Scientist: Which surface does this antibody Fv cover on its target, a bacterial YcfA-like protein?

The target sequence is: MTKIDKLIARLLAKPKDLTFDELVAIFKSFGFEVGNKGKTSGSRVEFYSEELDISFYTHKPHPSSIVKSYVIKEVIVFLKEKELL

The starting design is: VH: EVQLQESGPSLVKPSQTLSLTCSVTGDSNSKEKQSWIRKFPGNKLEYMGYISKEGKIYYHPSLKSRISITRDTSKNQYYLQLNSVTTEDTATYYCASGLEYVWGAGTTVTVSS VL: DIVLTQSPATLSVTPGDSVSLSCRASQSVLLRLHWYQQKSHESPRLLIKYARTSASGIPSRFSGSGSGTDFTLSINSVETEDFGMYFCQQRAPSSNTFGGGTKLEIK

Predicted starting complex, target first:
């Protein structure tokens, strides 16, 4: 079982301890780039796929590095709707 | 539903320019990414290049000096030009839309004197 | 450039057999590996995208697995319409390449 397989399985289990770095790795595995596209709101993050021409927007978790549960739900919905999962 | 159809000459002489047209019908997304792929005798596929939704162009490095991909969005047409062809350019040429989800029927081009 | 090596080159089977086709990448493509079927005198048809996700309308007997460099297309109980060529493709940011193909033929 590869690291990518474990990360996808963790995401789908809706964990309470998914880190932002783990979320970034999940998006990168599908070919997304991560960045802050000139926003003045500070922690806003864009996961962008040039190949698919789609984006998922979120915010870096603060003060911890743990991704909030509602974000995990939104990511799962997004990946399924875009037929990546 | 999207349909793609390649058109152009079936025979081209060495040193000439191969020019093909991809006509796209049945699609409201006239500015999708459009790709050109060719299949050589012996079933080898080569990705030739694309023009993105925004008009950004990519060419395979081995073809970069001879290839041109352009479009006319008012006609829903995409064009391939390949200069200075040799017999090694004999292939079936396909256009494909999006992430190669939809392919045209292909057009076979023979390069021969 | 990323080289995709497909094996075997030819696979001869009887309808009803289950088979696995391999695609190996020269460097990691993560999940960006796609599978196509091409029957004689037809254009390629997308079967599996992003290593494991079925394209629309693809029979459930087709499935994909793998990540990184080692990928498998599985066909459970081959049907007569499944004979033909199978290609893998990767789309890294500055590279887009196909494997050399596996021919699935009747024994």
């Amino acid at each position: 079982m590869t690291k990518i397989d474990k990360l996808i399985a963790r995401l789908l289990a809706k964990p309470k301890d998914l880190t932002f770095d783990e979320l970034v790795a999940i998006f990168k595995s599908f070919g997304f780039e991560v960045g802050n596209k000139g926003k003045t709101s500070g922690s806003r993050v864009e996961f962008y796929s040039e190949e698919l021409d789609i984006s998922f927007y979120t915010h870096k978790p603060h003060p911890s590095s743990i991704v909030k549960s509602y974000v995990i739900k939104e990511v799962i919905v997004f990946l399924k709707e875009k037929e990546l999962l | 539903e999207v349909q793609l159809q390649e058109s152009g000459p079936s025979l081209v002489k060495p040193s000439q320019t191969l020019s093909l047209t991809c006509s796209v019908t049945g699609d409201s997304n006239s500015k999708e990414k459009q790709s050109w792929i060719r299949k050589f005798p012996g079933n080898k596929l080569e990705y030739m290049g694309y023009i993105s939704k925004e008009g950004k162009i990519y060419y395979h490095p081995s073809l970069k000096s001879r290839i041109s991909i352009t479009r006319d969005t008012s006609k829903n047409q995409y064009y391939l030009q390949l200069n200075s062809v040799t017999t090694e350019d004999t292939a079936t040429y396909y256009c494909a839309s999006g992430l190669e989800y939809v392919w045209g029927a292909g057009t076979t081009v023979t390069v021969s004197s | 450039d990323i080289v995709l090596t497909q094996s075997p080159a030819t696979l001869s089977v009887t309808p009803g057999d289950s088979v696995s086709l391999s695609c190996r990448a020269s460097q990691s493509v993560l999940l960006r590996l796609h599978w196509y079927q091409q029957k004689s005198h037809e254009s390629p048809r997308l079967l599996i995208k992003y290593a494991r996700t079925s394209a629309s309308g693809i029979p459930s007997r087709f499935s994909g697995s793998g990540s990184g460099t080692d990928f498998t297309l599985s066909i459970n109980s081959v049907e007569t319409e499944d004979f033909g060529m199978y290609f893998c493709q990767q789309r890294a940011p500055s590279s887009n390449t196909f494997g050399g193909g596996t021919k699935l033929e009747i024994k």

Colleague: It covers a hydrophobic patch of Ile4, Phe30, Leu52 and Leu84, bordered by acidic Asp5, Glu50, Glu51, Asp53 and Glu83. Binder residues carry H: for the heavy chain or L: for the light, target residues have no prefix, and numbering is sequential along each chain. All structures and outcomes here are computed predictions, not laboratory measurements.

Scientist: What happens with L:tyrosine 50 to histidine?

Colleague: That variant ranks far worse than the start. In CDR-L2, L:Tyr50 rests against Phe30 and Leu84 and hydrogen bonds to Glu51. The histidine variant cannot be placed reliably on the target, so its contacts offer no explanation. The starting design remains the current lead.

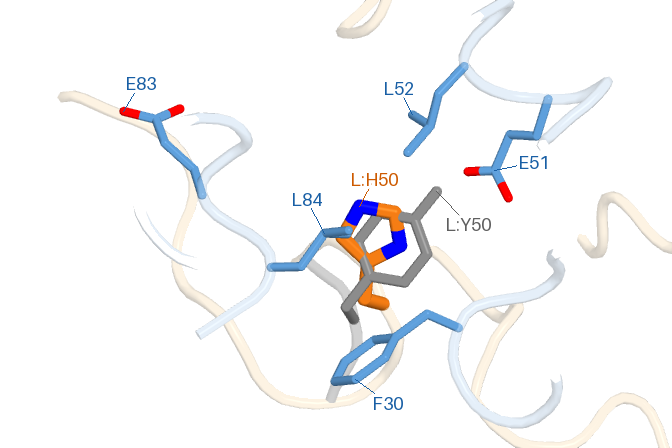
L:tyrosine 50 to histidine near Phe30, Glu51 and Leu84, with the old side chain gray, the new one orange and target residues blue. In every panel, a dashed line is a polar contact in that particular model; the text counts only contacts that most of the models share.

Scientist: What about L:leucine 30 to lysine, L:arginine 32 to valine and L:alanine 55 to valine?

Colleague: Together they rank better and become the current lead. In CDR-L1, L:Lys30 keeps Ser29 but loses Ile4, and L:Val32 keeps Phe30 but loses Gly31. Position L:55 has no stable contact either way. Elsewhere, hydrogen bonds form from H:Tyr50 to Glu50 and L:His34 to Glu51, perhaps outweighing losses that include the H:Lys56 salt bridge to Glu50. No single mutation can take the credit.

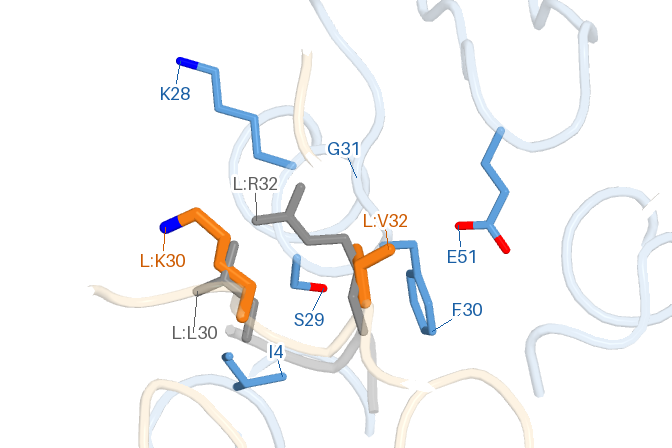
L:arginine 32 to valine and L:leucine 30 to lysine, with Ile4, Ser29, Phe30 and Gly31.

Scientist: And H:leucine 99 to methionine, L:lysine 49 to valine and L:tyrosine 50 to leucine?

Colleague: This set is computed to be strongly unfavorable and is dropped. H:Met99 reaches beyond Leu52 to Glu51 and Asp53, but L:Val49 gives up the salt bridge to Glu83. L:Leu50 retains only Leu52, losing Phe30, Leu84 and the hydrogen bond to Glu51. Removing polar partners from these acids is a plausible cost.

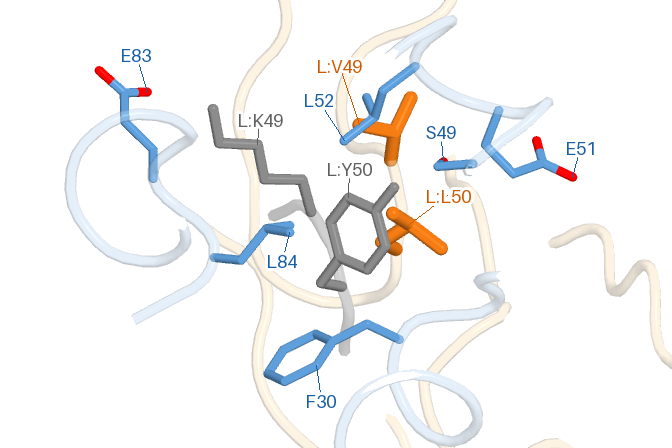
L:tyrosine 50 to leucine and L:lysine 49 to valine, with Phe30, Glu51, Leu52 and Glu83.

Scientist: How does H:glycine 98 to proline with H:leucine 99 to isoleucine fare?

Colleague: It ranks better, and both CDR-H3 mutations carry forward. Position H:98 still has no lasting target contact, and H:Ile99 meets Leu52 as leucine does. L:Thr53 regains a hydrogen bond to the Leu84 backbone, while H:Tyr50 loses its packing against Glu50. Proline and a beta-branched neighbor may stiffen the loop, though that is an inference.

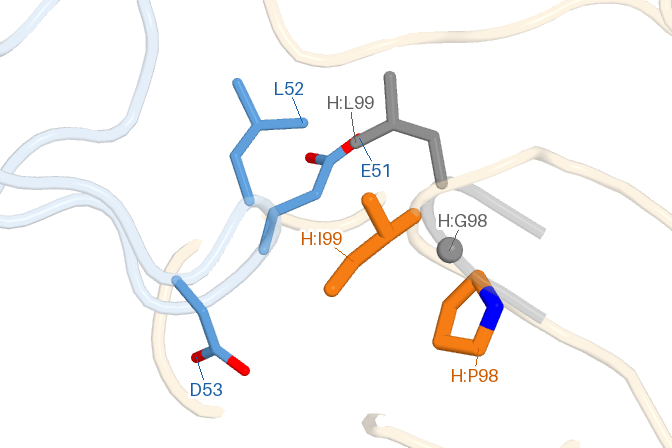
H:leucine 99 to isoleucine and H:glycine 98 to proline, with Glu51, Leu52 and Asp53.

Scientist: What of L:lysine 30 to methionine, L:leucine 31 to valine and L:arginine 91 to lysine?

Colleague: The variant ranks worse, so the current lead stands. L:Met30 still touches Ser29. The shorter L:Val31 keeps Phe30 and its backbone hydrogen bond with Ser29, but stops packing against Ile4 and Ser29. In CDR-L3, L:Lys91 touches Glu51 without arginine's salt bridge. Either loss could matter.

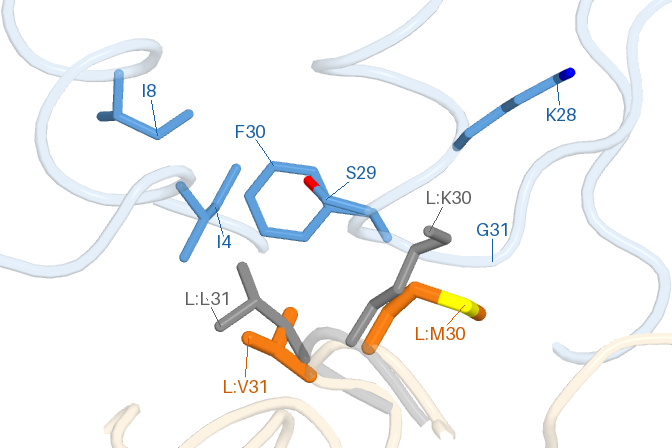
L:leucine 31 to valine and L:lysine 30 to methionine, with Ile4, Ser29 and Phe30.

Scientist: Suppose we take H:lysine 53 to phenylalanine, L:arginine 52 to glutamate and L:arginine 91 to tyrosine?

Colleague: That ranks far worse and is set aside. Position H:53 only grazes Asp53 with either residue. L:Glu52 puts a negative charge beside Asp5 in place of a salt bridge, and L:Tyr91 lies against Glu50 and Glu51 but cannot pair charges. H:Tyr101 also loses its hydrogen bond to Glu51. A poorer charge match probably contributes.

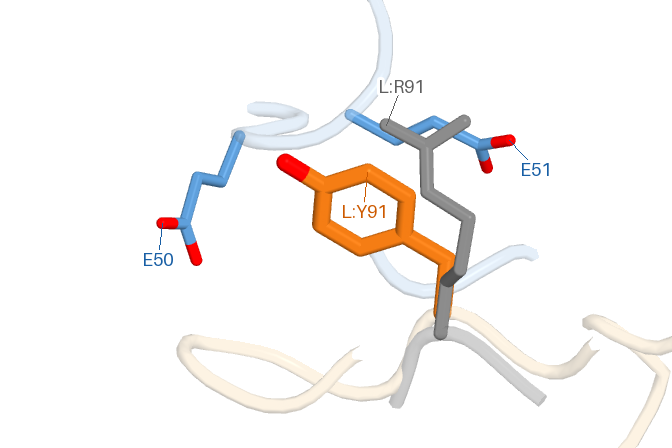
L:arginine 91 to tyrosine, with Glu50 and Glu51.

Scientist: What does L:histidine 34 to aspartate do?

Colleague: It is computed to be unfavorable, so histidine stays. The hydrogen bond from L:His34 to Glu51 disappears, as do those from H:Tyr101 and L:Tyr50, and aspartate finds no stable partner. A new salt bridge from H:Lys33 to Glu51 does not compensate. The added acid may push Glu51 out of its hydrogen bond network.

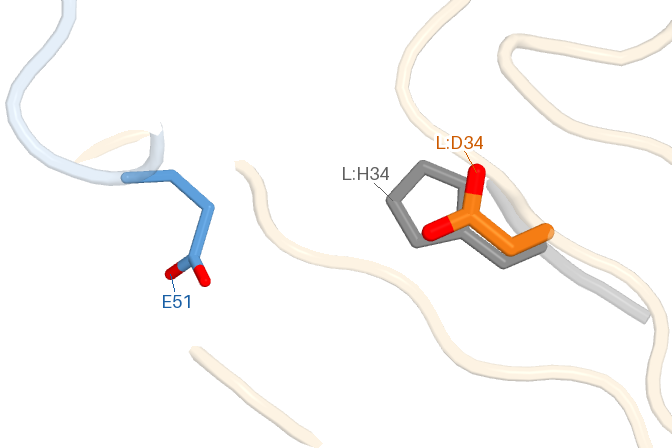
L:histidine 34 to aspartate, with Glu51.

Scientist: And L:threonine 53 to lysine?

Colleague: This mutation ranks better and joins the current lead. Threonine hydrogen bonds to the Leu84 backbone, whereas lysine bonds to the Leu85 backbone and lies along Glu83 and Leu85. A long, positive side chain seems to suit this acidic end of the target. H:Tyr50 also gains packing against Glu50, and L:His34 against Glu51.

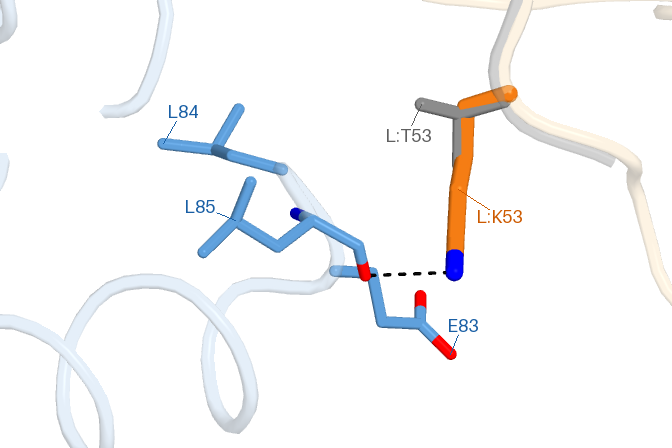
L:threonine 53 to lysine, with Glu83, Leu84 and Leu85.

Scientist: How about L:lysine 30 to tyrosine with L:proline 93 to serine?

Colleague: The ranking hardly moves, and neither is kept. L:Tyr30 covers Lys28 and Ser29, as lysine does in the current lead. L:Ser93 loses proline's contacts with Gly31 and Glu33, while L:Ser94 trades one kind of hydrogen bond to Glu50 for another. Both positions appear tolerant, unless opposing effects cancel.

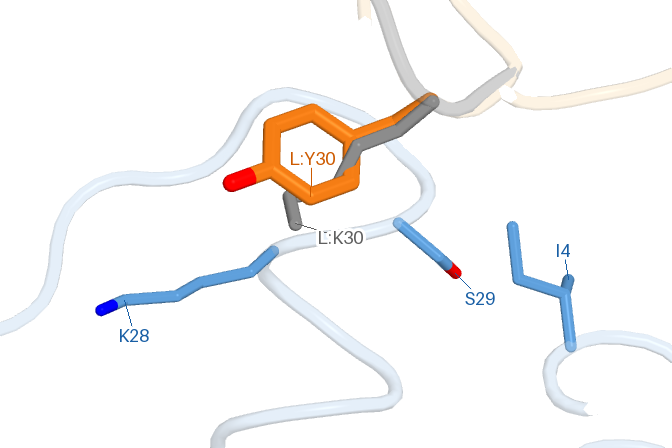
L:lysine 30 to tyrosine, with Ile4, Lys28 and Ser29.

Scientist: What comes of L:tyrosine 50 to methionine?

Colleague: It ranks worse, leaving the current lead unchanged. Methionine preserves the contacts with Phe30 and Leu84 but cannot donate a hydrogen bond to Glu51, which suggests that hydrophobic packing alone is insufficient here. L:His34 also stops packing against Glu51, and L:Pro93 against Gly31.

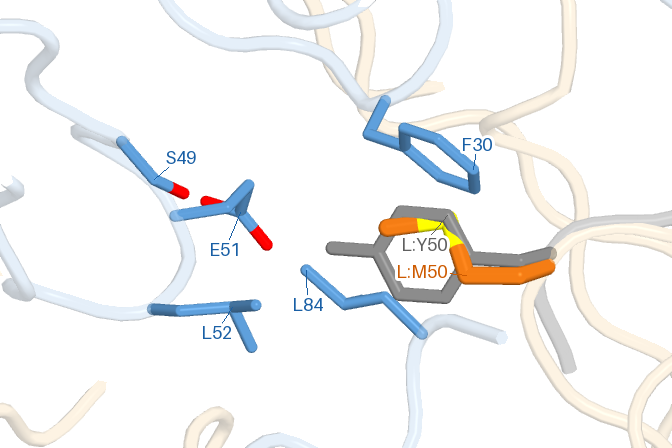
L:tyrosine 50 to methionine, with Phe30, Glu51 and Leu84.

Scientist: And L:tyrosine 50 to serine with L:proline 93 to leucine?

Colleague: The pair is computed to be unfavorable and is dropped. L:Ser50 only brushes Leu84, and its hydroxyl presumably falls short of Glu51. L:Leu93 loses Gly31 and Glu33. Since the variant with L:Ser93 tolerates that same loss, position L:50 is the likelier cause.

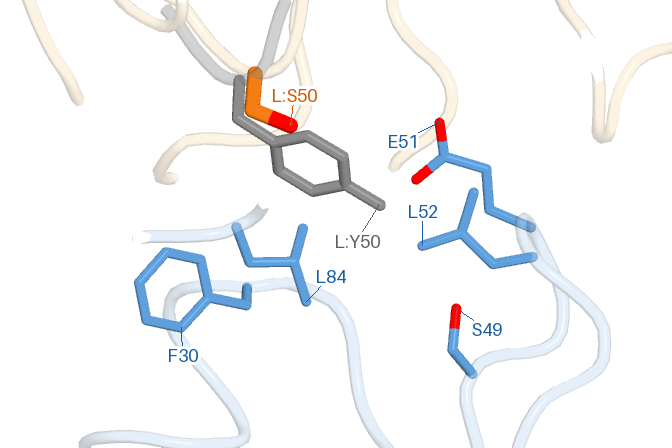
L:tyrosine 50 to serine, with Phe30, Glu51 and Leu84.

Scientist: What about H:serine 52 to asparagine with L:tyrosine 50 to histidine?

Colleague: This variant ranks better and becomes the current lead. In CDR-H2, H:Asn52 settles against Asp53, which serine scarcely reaches. H:Lys33 now touches Asp53 too, and H:Lys53 hydrogen bonds to its backbone. L:His50 gives up Phe30 but keeps Leu84 and the hydrogen bond to Glu51, against which it also packs. The same histidine ranks far worse alone in the starting design, so its effect apparently depends on context, whether H:Asn52 or earlier mutations.

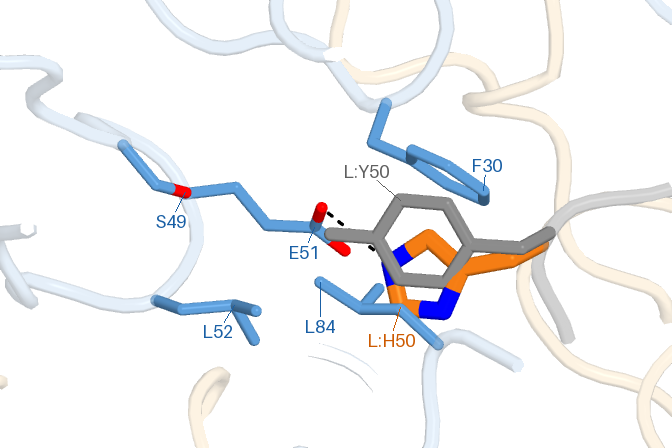
L:tyrosine 50 to histidine, with Phe30, Glu51, Leu52 and Leu84.

Scientist: How does H:lysine 31 to asparagine fare?

Colleague: It is computed to be about neutral and is not carried forward. Neither residue at this CDR-H1 position makes a persistent target contact.

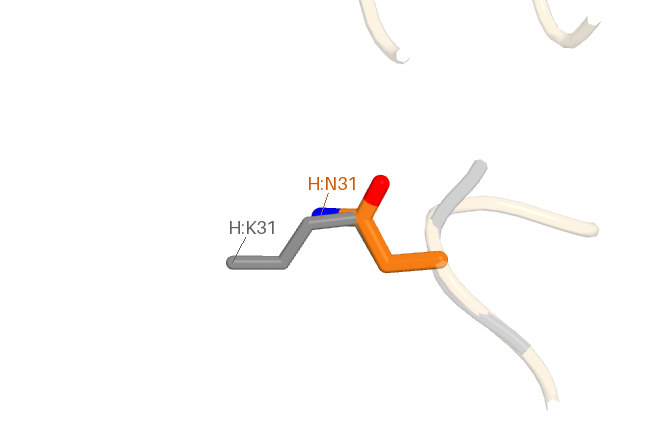
H:lysine 31 to asparagine, with no target residue near enough to draw.

Scientist: And H:isoleucine 99 to valine?

Colleague: The two rank about the same, so isoleucine stays. Both touch Leu52, suggesting that the smaller branched side chain is enough.

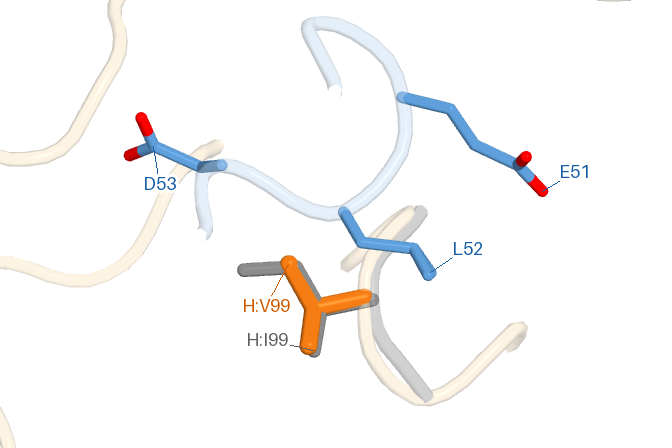
H:isoleucine 99 to valine, with Glu51, Leu52 and Asp53.

Scientist: What happens with H:tyrosine 50 to glutamate, L:leucine 31 to phenylalanine and L:arginine 91 to tyrosine?

Colleague: They rank far worse and are dropped. H:Glu50 loses tyrosine's hydrogen bond and packing with the target's Glu50, leaving only a glancing contact between acids. L:Phe31 keeps leucine's contacts and adds Ile8, while L:Tyr91 touches Glu50 as well as Glu51 but removes a positive charge. The added contacts may be outweighed by poorer electrostatics, though the mutations are not separated.

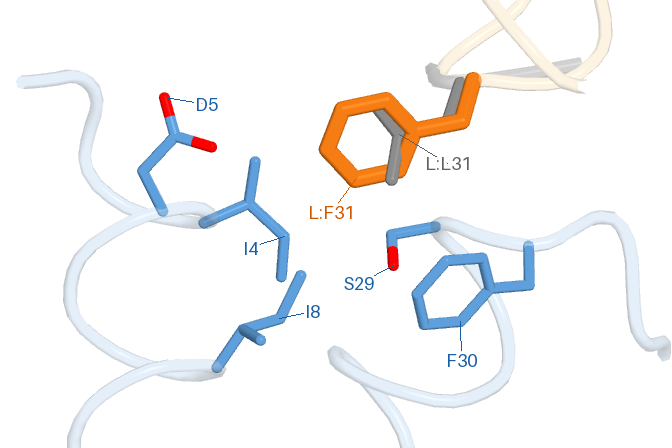
L:leucine 31 to phenylalanine, with Ile4, Ile8, Ser29 and Phe30.

Scientist: Which design is best overall?

Colleague: The variant that introduces H:Asn52 and L:His50, which also carries H:Pro98, H:Ile99, L:Lys30, L:Val32, L:Lys53 and L:Val55. It ranks far better than the start, and its interface is predicted with confidence.

Its sequence is: VH: EVQLQESGPSLVKPSQTLSLTCSVTGDSNSKEKQSWIRKFPGNKLEYMGYINKEGKIYYHPSLKSRISITRDTSKNQYYLQLNSVTTEDTATYYCASPIEYVWGAGTTVTVSS VL: DIVLTQSPATLSVTPGDSVSLSCRASQSVKLVLHWYQQKSHESPRLLIKHARKSVSGIPSRFSGSGSGTDFTLSINSVETEDFGMYFCQQRAPSSNTFGGGTKLEIK

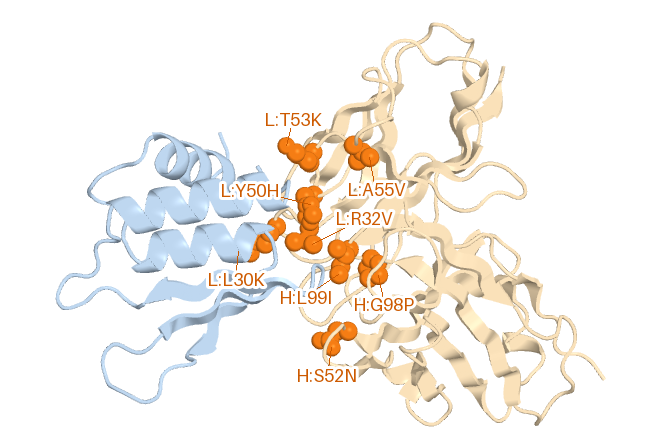
The whole final complex, with the target pale blue, the binder pale orange and side chains that differ from the start as orange spheres.

Scientist: So what does this target want from a binder?

Colleague: The predictions favor hydrogen bond donors and positive charges facing its acids. Glu51 takes hydrogen bonds from L:His34, H:Tyr101 and position L:50, where tyrosine serves, or histidine in a suitable context, with L:Arg91 alongside. H:Tyr50 meets Glu50, while H:Lys33, H:Asn52 and H:Lys53 surround Asp53. L:Arg52 pairs with Asp5, L:Lys49 pairs with Glu83, and L:Lys53 reaches Glu83 and Leu85.

For the hydrophobic patch, they favor L:Leu31 against Ile4 and Phe30, L:Val32 against Phe30, and isoleucine or valine at H:99 against Leu52. They disfavor variants that put acids at L:34, L:52 or H:50, replace L:Arg91, or leave L:50 unable to hydrogen bond to Glu51, although several of those changes appear only in combination.